# Mutating a nanobody against a DUF4258 protein

A phenylalanine lies on a beta strand of our target, offering its ring to a binder amid polar and charged neighbors. The target is a DUF4258 domain-containing protein from Bacteroidota, and the binder is a nanobody that reaches both its strands and its helices.

Target sequence: MLFEYSNHCLEQMHVRNISKQIIDSVMNKPDSIIYEKNKQQIYQKVTGQYLYRVFVNANRIPTLIKTVYKTSKISKYKTL

Starting nanobody: EVQLVESGGGLVQAGGSLRLSCVASGILSDYNNMAWYRQPPGNERDWVATIIDDDTSYADSVKGRFTVSRDNAKNTLYLQMNSLEPEDTATYYCWDFWDDIWGQGTLVTVSS

Co-folded model of the target and the binder:
């Protein structure tokens, strides 16, 4: 899957110590995808102790990754 | 049409505090996916803080001094700035990164 990183996403990946390899794993084999309005999507995957949430805009080609973060509060997001 | 409007900027002495607000004008936007940026005079915009749902993160230069929060009843994003330094002088912007909407900015000037 081809995608681009926003500058904000690159900053957040650095601050949160999230690698491009983790992003590739989430985007190619997500555990779930939340579909929002205007082709906004949240790709989610549990890796280790964290749920990774990748926020994407699929309105353009290549798909733009807006931001990413990880959370240990896994159950909060998997029920929806 | 939705616009973001920052307020609360002004002149403050070093060591002081300010609380910035960011309110959507018109039909409310989603405040779950917001960030604060600042642009010092003559420089590029720098990231300050991000809030996604209940997850917050901060640039190293402001950690421990700045706090982002949200009041859902008022549809308002806040930036509480404590222990201000002259290097914090900038125009502060709120940004809806999900919808790519920027506010007009509010000027903060920190004097020594």
């Amino acid at each position: 899957m081809l995608f681009e990183y926003s500058n904000h996403c690159l900053e957040q990946m650095h601050v949160r110590n999230i690698s491009k390899q983790i992003i590739d794993s989430v985007m190619n084999k997500p555990d779930s995808i939340i579909y929002e309005k205007n082709k906004q999507q949240i790709y989610q995957k549990v890796t280790g102790q964290y749920l990774y949430r990748v926020f994407v805009n699929a309105n353009r080609i290549p798909t733009l990754i807006k931001t990413v973060y990880k959370t240990s509060k896994i159950s909060k997001y998997k029920t929806l | 049409e939705v616009q973001l409007v920052e307020s609360g900027g002004g002149l403050v002495q070093a060591g002081g505090s300010l609380r910035l607000s960011c309110v959507a004008s018109g039909i409310l936007s989603d405040y779950n996916n917001m960030a604060w940026y600042r642009q010092p005079p003559g420089n590029e915009r720098d990231w300050v803080a991000t809030i996604i749902d209940d997850d917050t993160s901060y640039a190293d230069s402001v950690k421990g001094r700045f706090t982002v929060s949200r009041d859902n009843a008022k549809n308002t994003l806040y930036l509480q700035m404590n222990s201000l330094e002259p290097e914090d002088t900038a125009t502060y912007y709120c940004w809806d990164f999900w919808d790519d909407i920027w506010g007009q900015g509010t000027l903060v000037t920190v004097s020594s």

Numbering runs sequentially along each chain, with no antibody scheme. At the start, the nanobody's framework meets the helix carrying target H8, its CDR2 loop faces target F55, Y69 and several basic residues, and its CDR3 loop reaches target Q40 and K66. Every structure here is computed, and every binding outcome is a prediction from a modeled interface, not a measurement.

All mutations are in the nanobody. Each trial starts from the working design, the best so far, and only improvements are carried forward.

Trial 1. I52G removes a CDR2 side chain that rests against target F55 and Y69. Swapping it in is predicted to leave an equally good binder, so I52 stays. Glycine makes no lasting contact, but the nanobody shifts, and its D30 picks up target R53 and Y69. That may offset the salt bridges lost from CDR2.

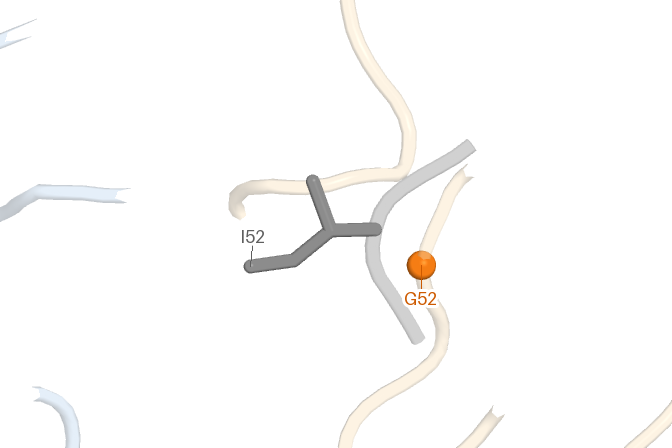
I52G, with the old binder laid onto the new pose: the old side chain is gray and the new residue orange, while target residues, blue in close-ups, are too distant to appear. Here and below, any dashes link polar atoms that lie close in one sampled model; some don't hold up in repeat predictions, and the text doesn't count them.

Trial 2. D54N, D99N and D100Q turn acids into amides. D54 pairs with target K73 and K76, D99 hydrogen-bonds to target Q40, and D100 grazes target K66. Where these mutations are made, predicted affinity falls steeply. No reliable pose emerges. Losing negative charge near lysines is a plausible cause, though no single mutation can be blamed.

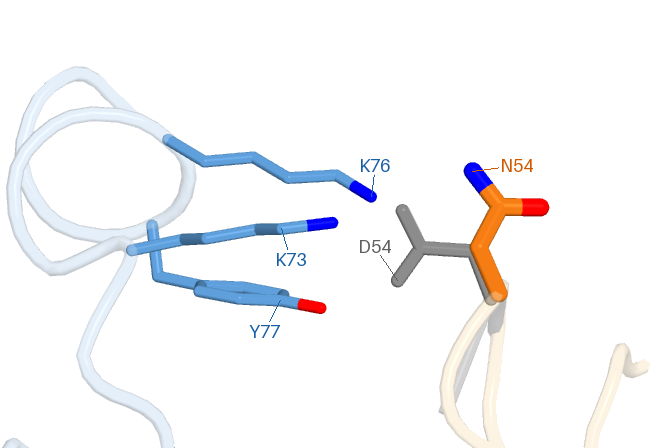
D54N laid onto the earlier pose, with target K73, K76 and Y77.

Trial 3. N33Q lengthens a CDR1 residue that only brushes target F55. What this does to predicted binding is essentially nothing, and N33 stays. The glutamine now lies against the ring, but the added contact appears to be worth little.

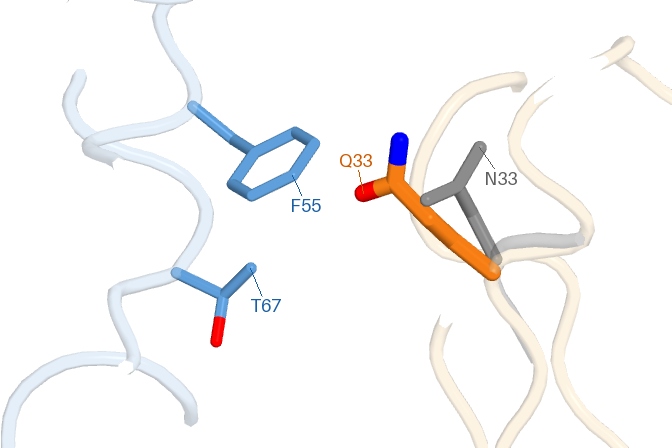
N33Q with target F55 and T67.

Trial 4. D55W replaces a CDR2 aspartate that forms a salt bridge with target R16 and leans on target Y69. Swapping in tryptophan is expected to leave a weaker binder. It touches both residues, but the charge pairing is gone, and so large a ring may fit poorly here.

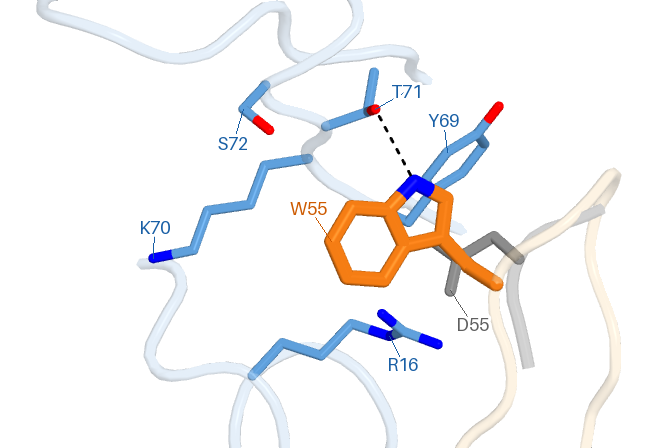
D55W with target R16, Y69 and K70.

Trial 5. D54N, D55E and F97T come together. D54 pairs with target K73 and K76, and D55 with target R16, while F97 in CDR3 touches target T67 and makes a backbone hydrogen bond with target K66. With these mutations, modeled affinity drops. The pose is too uncertain for contacts to explain why.

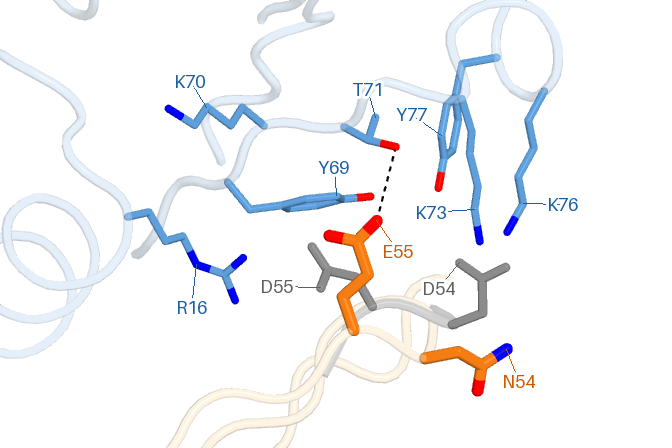
D55E and D54N with target R16, Y69, K73 and K76.

Trial 6. F97D puts an acid in place of the ring beside target T67 and K66. The predicted effect on binding is about nil, so F97 remains. The aspartate keeps the backbone bond and adds a salt bridge to target K66, while binder W98 loses its packing against target V56 and K66. Charge pairing seems to make up for lost packing.

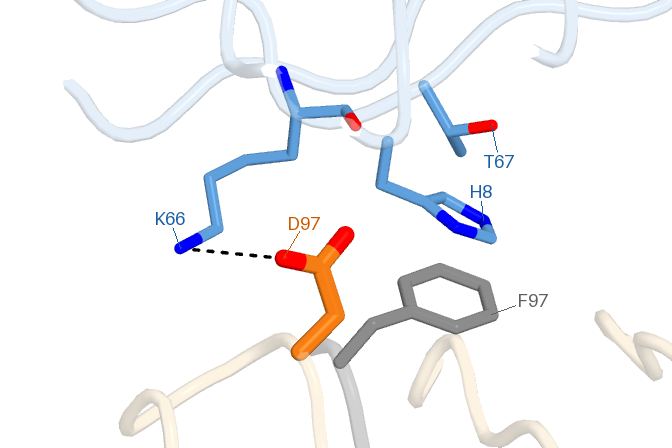
F97D with target H8, K66 and T67.

Trial 7. D55S trades the aspartate at target R16 and Y69 for a small, neutral side chain. Swapping in serine is predicted to give a stronger binder, and it joins the working design. Serine hydrogen-bonds to target R16 and still touches Y69. Binder T50 gains hydrogen bonds to target H8 and Q12, while binder Y37 gives up its own to H8. The smaller residue may let CDR2 settle better against the helix.

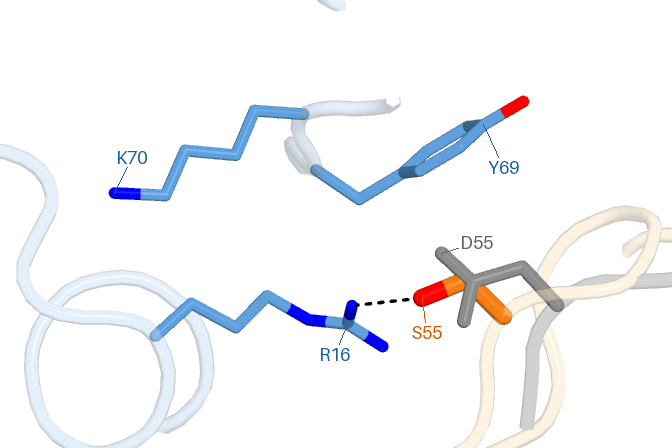
D55S with target R16, Y69 and K70.

Trial 8. S55F, S57N and F97S alter CDR2 and CDR3. Both original serines hydrogen-bond to target R16, S57 also bonds to target Q12, and F97 now lies against target H8 and T67. Where these mutations are made, computed affinity plunges. The variant has no dependable pose. Crowding near the arginine and losing the CDR3 ring could each contribute.

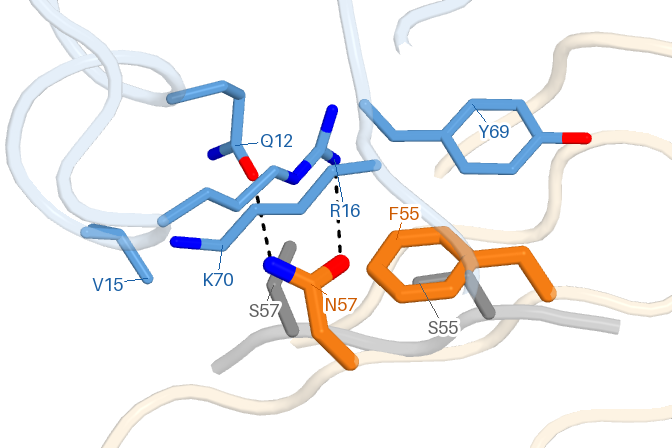
S57N and S55F with target Q12, V15, R16 and Y69.

Trial 9. S57D places a charge where serine hydrogen-bonds to target Q12 and R16. What this does to predicted binding is reduce it greatly. The aspartate forms a salt bridge with target R16 but drops the bond to Q12, and binder T50 loses its bond to target H8. The new charge pair apparently cannot repay the disturbed network along the helix.

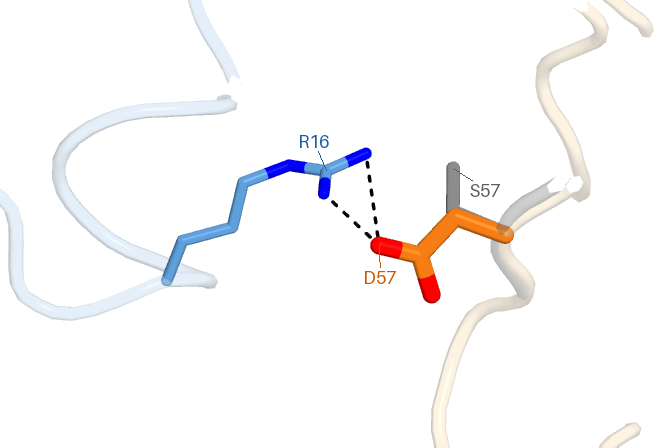
S57D with target R16, the old binder laid onto the new pose.

Trial 10. Y31D and N33S in CDR1 accompany S55D. Y31 has no stable contact, N33 now rests on target F55, and S55 meets target R16 and Y69. Swapping these in is expected to leave a much weaker binder. D31 finds no partner, S33 hardly reaches target F55, and D55 touches target Y69 without engaging R16. Undoing the serine at 55 probably explains some of the loss.

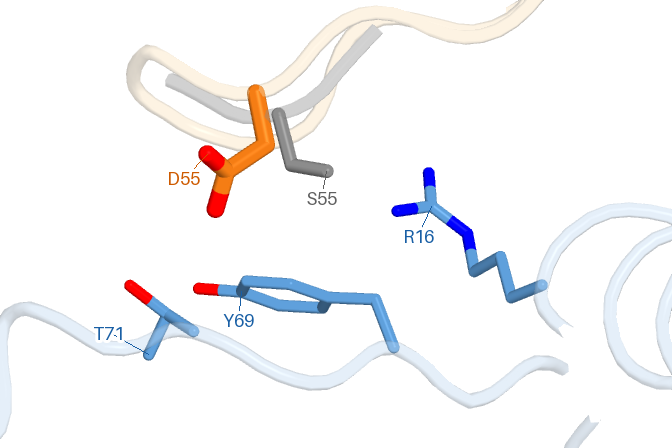
S55D with target R16, Y69 and T71.

Trial 11. S55M puts a long, nonpolar chain in place of the serine that bonds to target R16 and touches Y69. With this mutation, modeled affinity falls sharply. Methionine keeps the tyrosine contact but loses the hydrogen bond, and binder T50 loses its bond to target H8. Together with the tryptophan result, this suggests that bulk is unwelcome here.

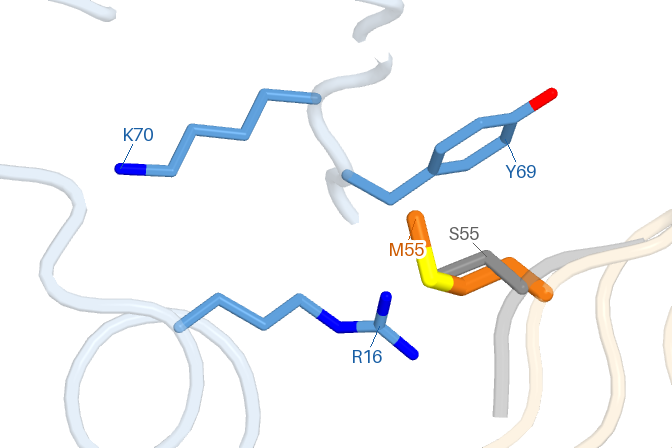
S55M with target R16, Y69 and K70.

Trial 12. I52L, D53N and S55F all fall in CDR2. I52 nestles against target F55, T67 and Y69, D53 pairs with target R53 and contacts Y69 and Y77, and S55 bonds to target R16. The predicted effect on binding is a large reduction. Without a trustworthy pose the cause is unclear, although another bulky residue at binder position 55 is a reasonable suspect.

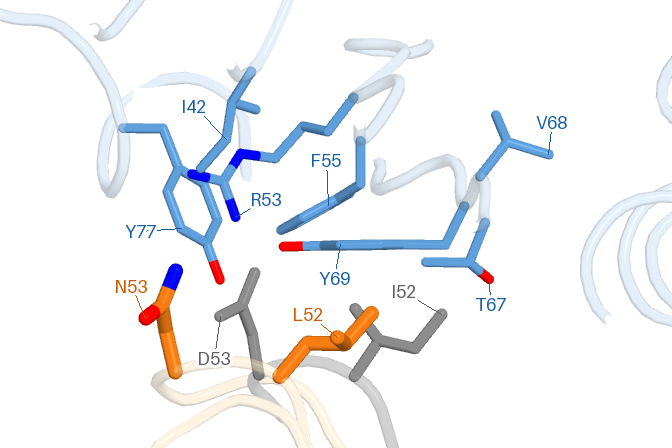
I52L and D53N with target R53, F55, T67, Y69 and Y77.

Trial 13. F97W enlarges the CDR3 residue that touches target H8 and T67 and has a backbone bond with K66. Swapping in tryptophan is predicted to leave a stronger binder, and the working design adopts it. W97 keeps those contacts and also reaches target F55, while binder D54 regains a salt bridge with target K73. The broader ring likely fills more of the space between helix and strands.

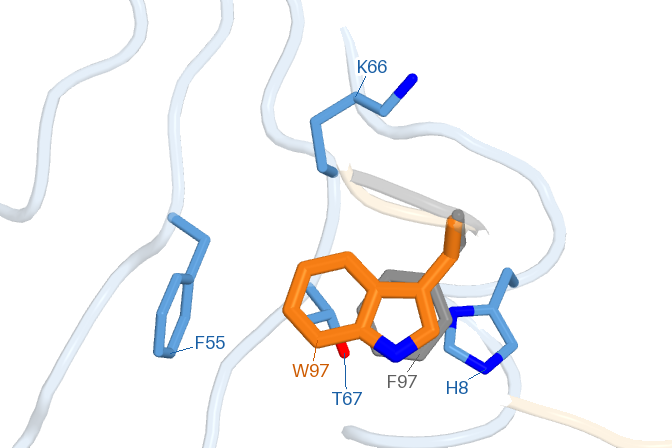
F97W with target H8, F55, K66 and T67.

Trial 14. I52Y, W98T and D99Q are tried together. I52 touches target F55, T67 and Y69, W98 spreads over target Q40, F55, V56 and K66, and D99 hydrogen-bonds to target Q40. Where these mutations are made, computed affinity drops a long way. No convincing pose is found. Removing the broad tryptophan surface could matter, but its share cannot be separated out.

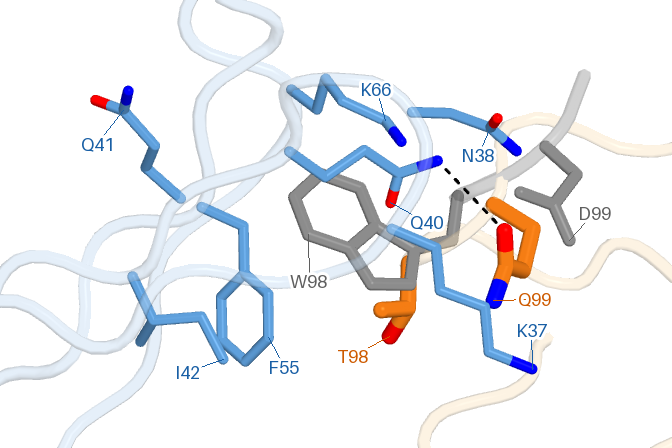
W98T and D99Q with target Q40, I42, F55 and K66.

Trial 15. W98F alone shrinks the ring that covers target Q40, F55, V56 and K66. What this does to modeled binding is reduce it. Phenylalanine touches target E36, Q40 and F55 but misses V56, and its backbone bond moves from target Q40 to K66. Binder W97 and D99 lose their bonds to target K66 and Q40, respectively, so the larger ring probably helps position the whole loop.

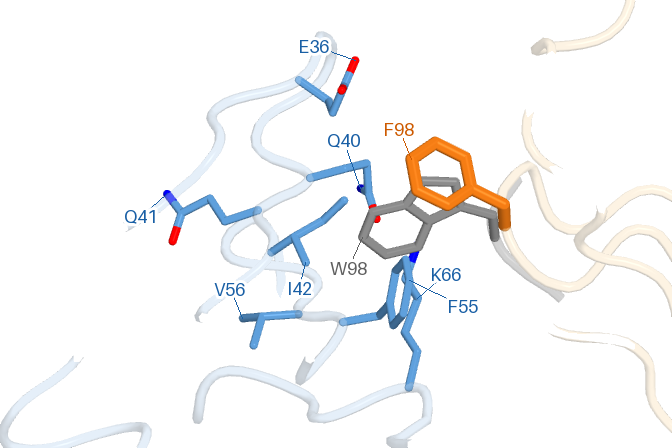
W98F with target E36, Q40, F55, V56 and K66.

Trial 16. D53E, S55D and W97L change the acid paired with target R53, the serine bonded to target R16, and the ring spanning target H8, F55 and T67. Swapping these in is expected to give a far weaker binder. Both acids form salt bridges with their arginines, but E53 loses target Y69 and Y77, L97 misses target H8, and binder T50 no longer bonds to that histidine. A looser hold on the helix may be part of the cost.

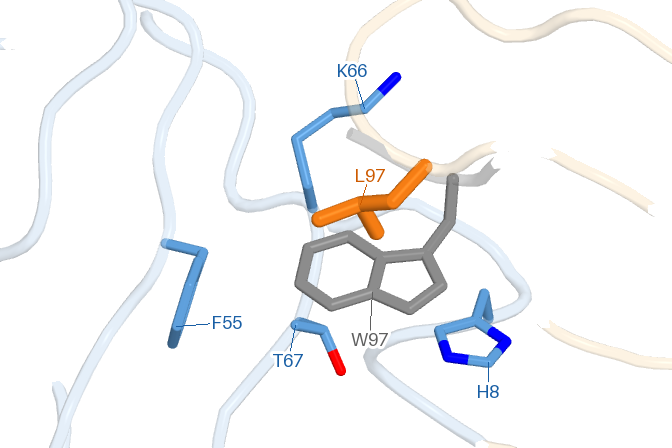
W97L with target H8, F55, K66 and T67.

Trial 17. I52S puts a small polar residue where isoleucine meets target F55, T67 and Y69. Where it is made, predicted affinity falls heavily. Serine keeps only the tyrosine, and binder D53 switches from target R53 to K76. Lost packing alone is an incomplete explanation, since glycine is tolerated in the starting design. That variant finds a shifted pose with compensating contacts, which this one may lack.

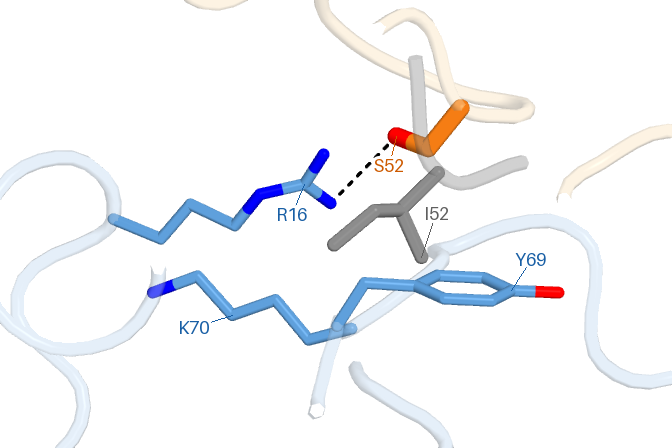
I52S with target R16, Y69 and K70, the old binder laid onto the new pose.

Trial 18. Y31F comes with the reversions S55D and W97F. Y31 has no regular partner, S55 bonds to target R16, and W97 lies against target H8, F55 and T67. The effect on computed binding is a large loss. F31 also has no partner, D55 retains only target Y69, and F97 only target T67. Reversing both earlier gains is the likeliest explanation.

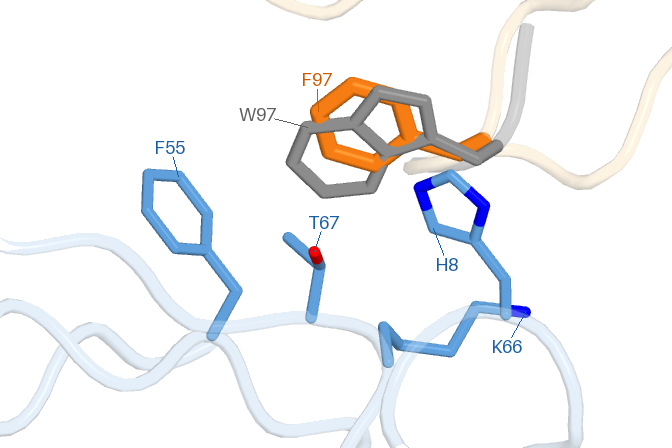
W97F with target H8, F55, K66 and T67.

Trial 19. S29A and Y31L change CDR1 residues with no persistent target contact, while D53E lengthens the acid that pairs with target R53 and contacts Y69 and Y77. Swapping these in is predicted to leave a stronger binder, and all are kept. A29 and L31 still make no lasting contact, E53 holds the salt bridge and its packing against target Y69, and binder W98 gains a hydrogen bond to target E36. These contacts do not clearly explain the gain, and no one mutation can take the credit.

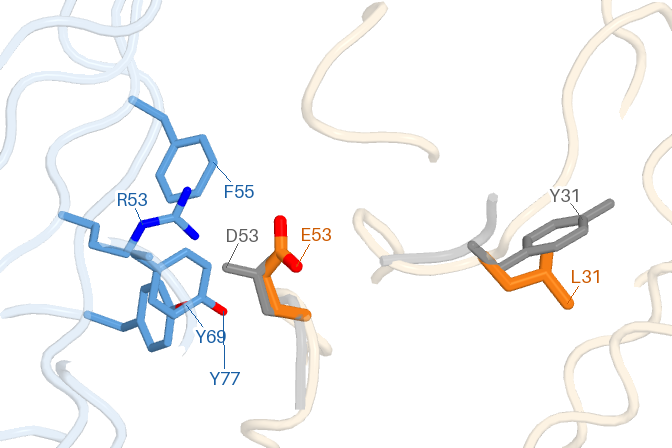
D53E and Y31L with target R53, F55, Y69 and Y77.

The best design overall carries S29A, Y31L, D53E, D55S and F97W. It is predicted to bind far better than the starting nanobody, and its interface is modeled with confidence.

Final nanobody: EVQLVESGGGLVQAGGSLRLSCVASGILADLNNMAWYRQPPGNERDWVATIIEDSTSYADSVKGRFTVSRDNAKNTLYLQMNSLEPEDTATYYCWDWWDDIWGQGTLVTVSS

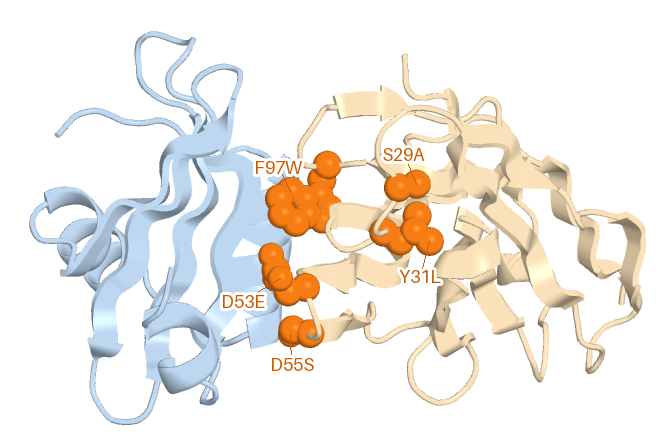
The whole final complex, with the target pale blue, the binder pale orange and the side chains that differ from the start as orange spheres.

So what does this target want? In CDR3, the predictions favor large aromatic rings. Binder W97 bridges target H8, F55 and T67, and binder W98 covers the strands around target Q40, F55 and V56. Phenylalanine does less well at either position, although at 97 an aspartate paired with target K66 can match it. In CDR2, isoleucine at 52 supplies nonpolar packing against target F55 and Y69, and shrinking it is tolerated only in the glycine variant that shifts its pose.

Near target R16, the predictions favor small hydrogen-bonding side chains, with serine at binder positions 55 and 57. Aspartate does worse at both, even when it forms a salt bridge. The favored arrangement also has binder T50 bonded to target H8 and Q12, with binder Y37, W47 and W95 lying along the same helix.

Acids appear better placed at binder position 53, facing target R53, and at 54, facing target K73 and K76, while binder D99 bonds to target Q40. The evidence for these comes only from modeled contacts and combined mutations. On the predictions, the things to avoid are neutralizing several acids at once, adding bulk at binder position 55, shrinking the tryptophans at 97 and 98, and assuming that every target arginine needs an acid opposite it.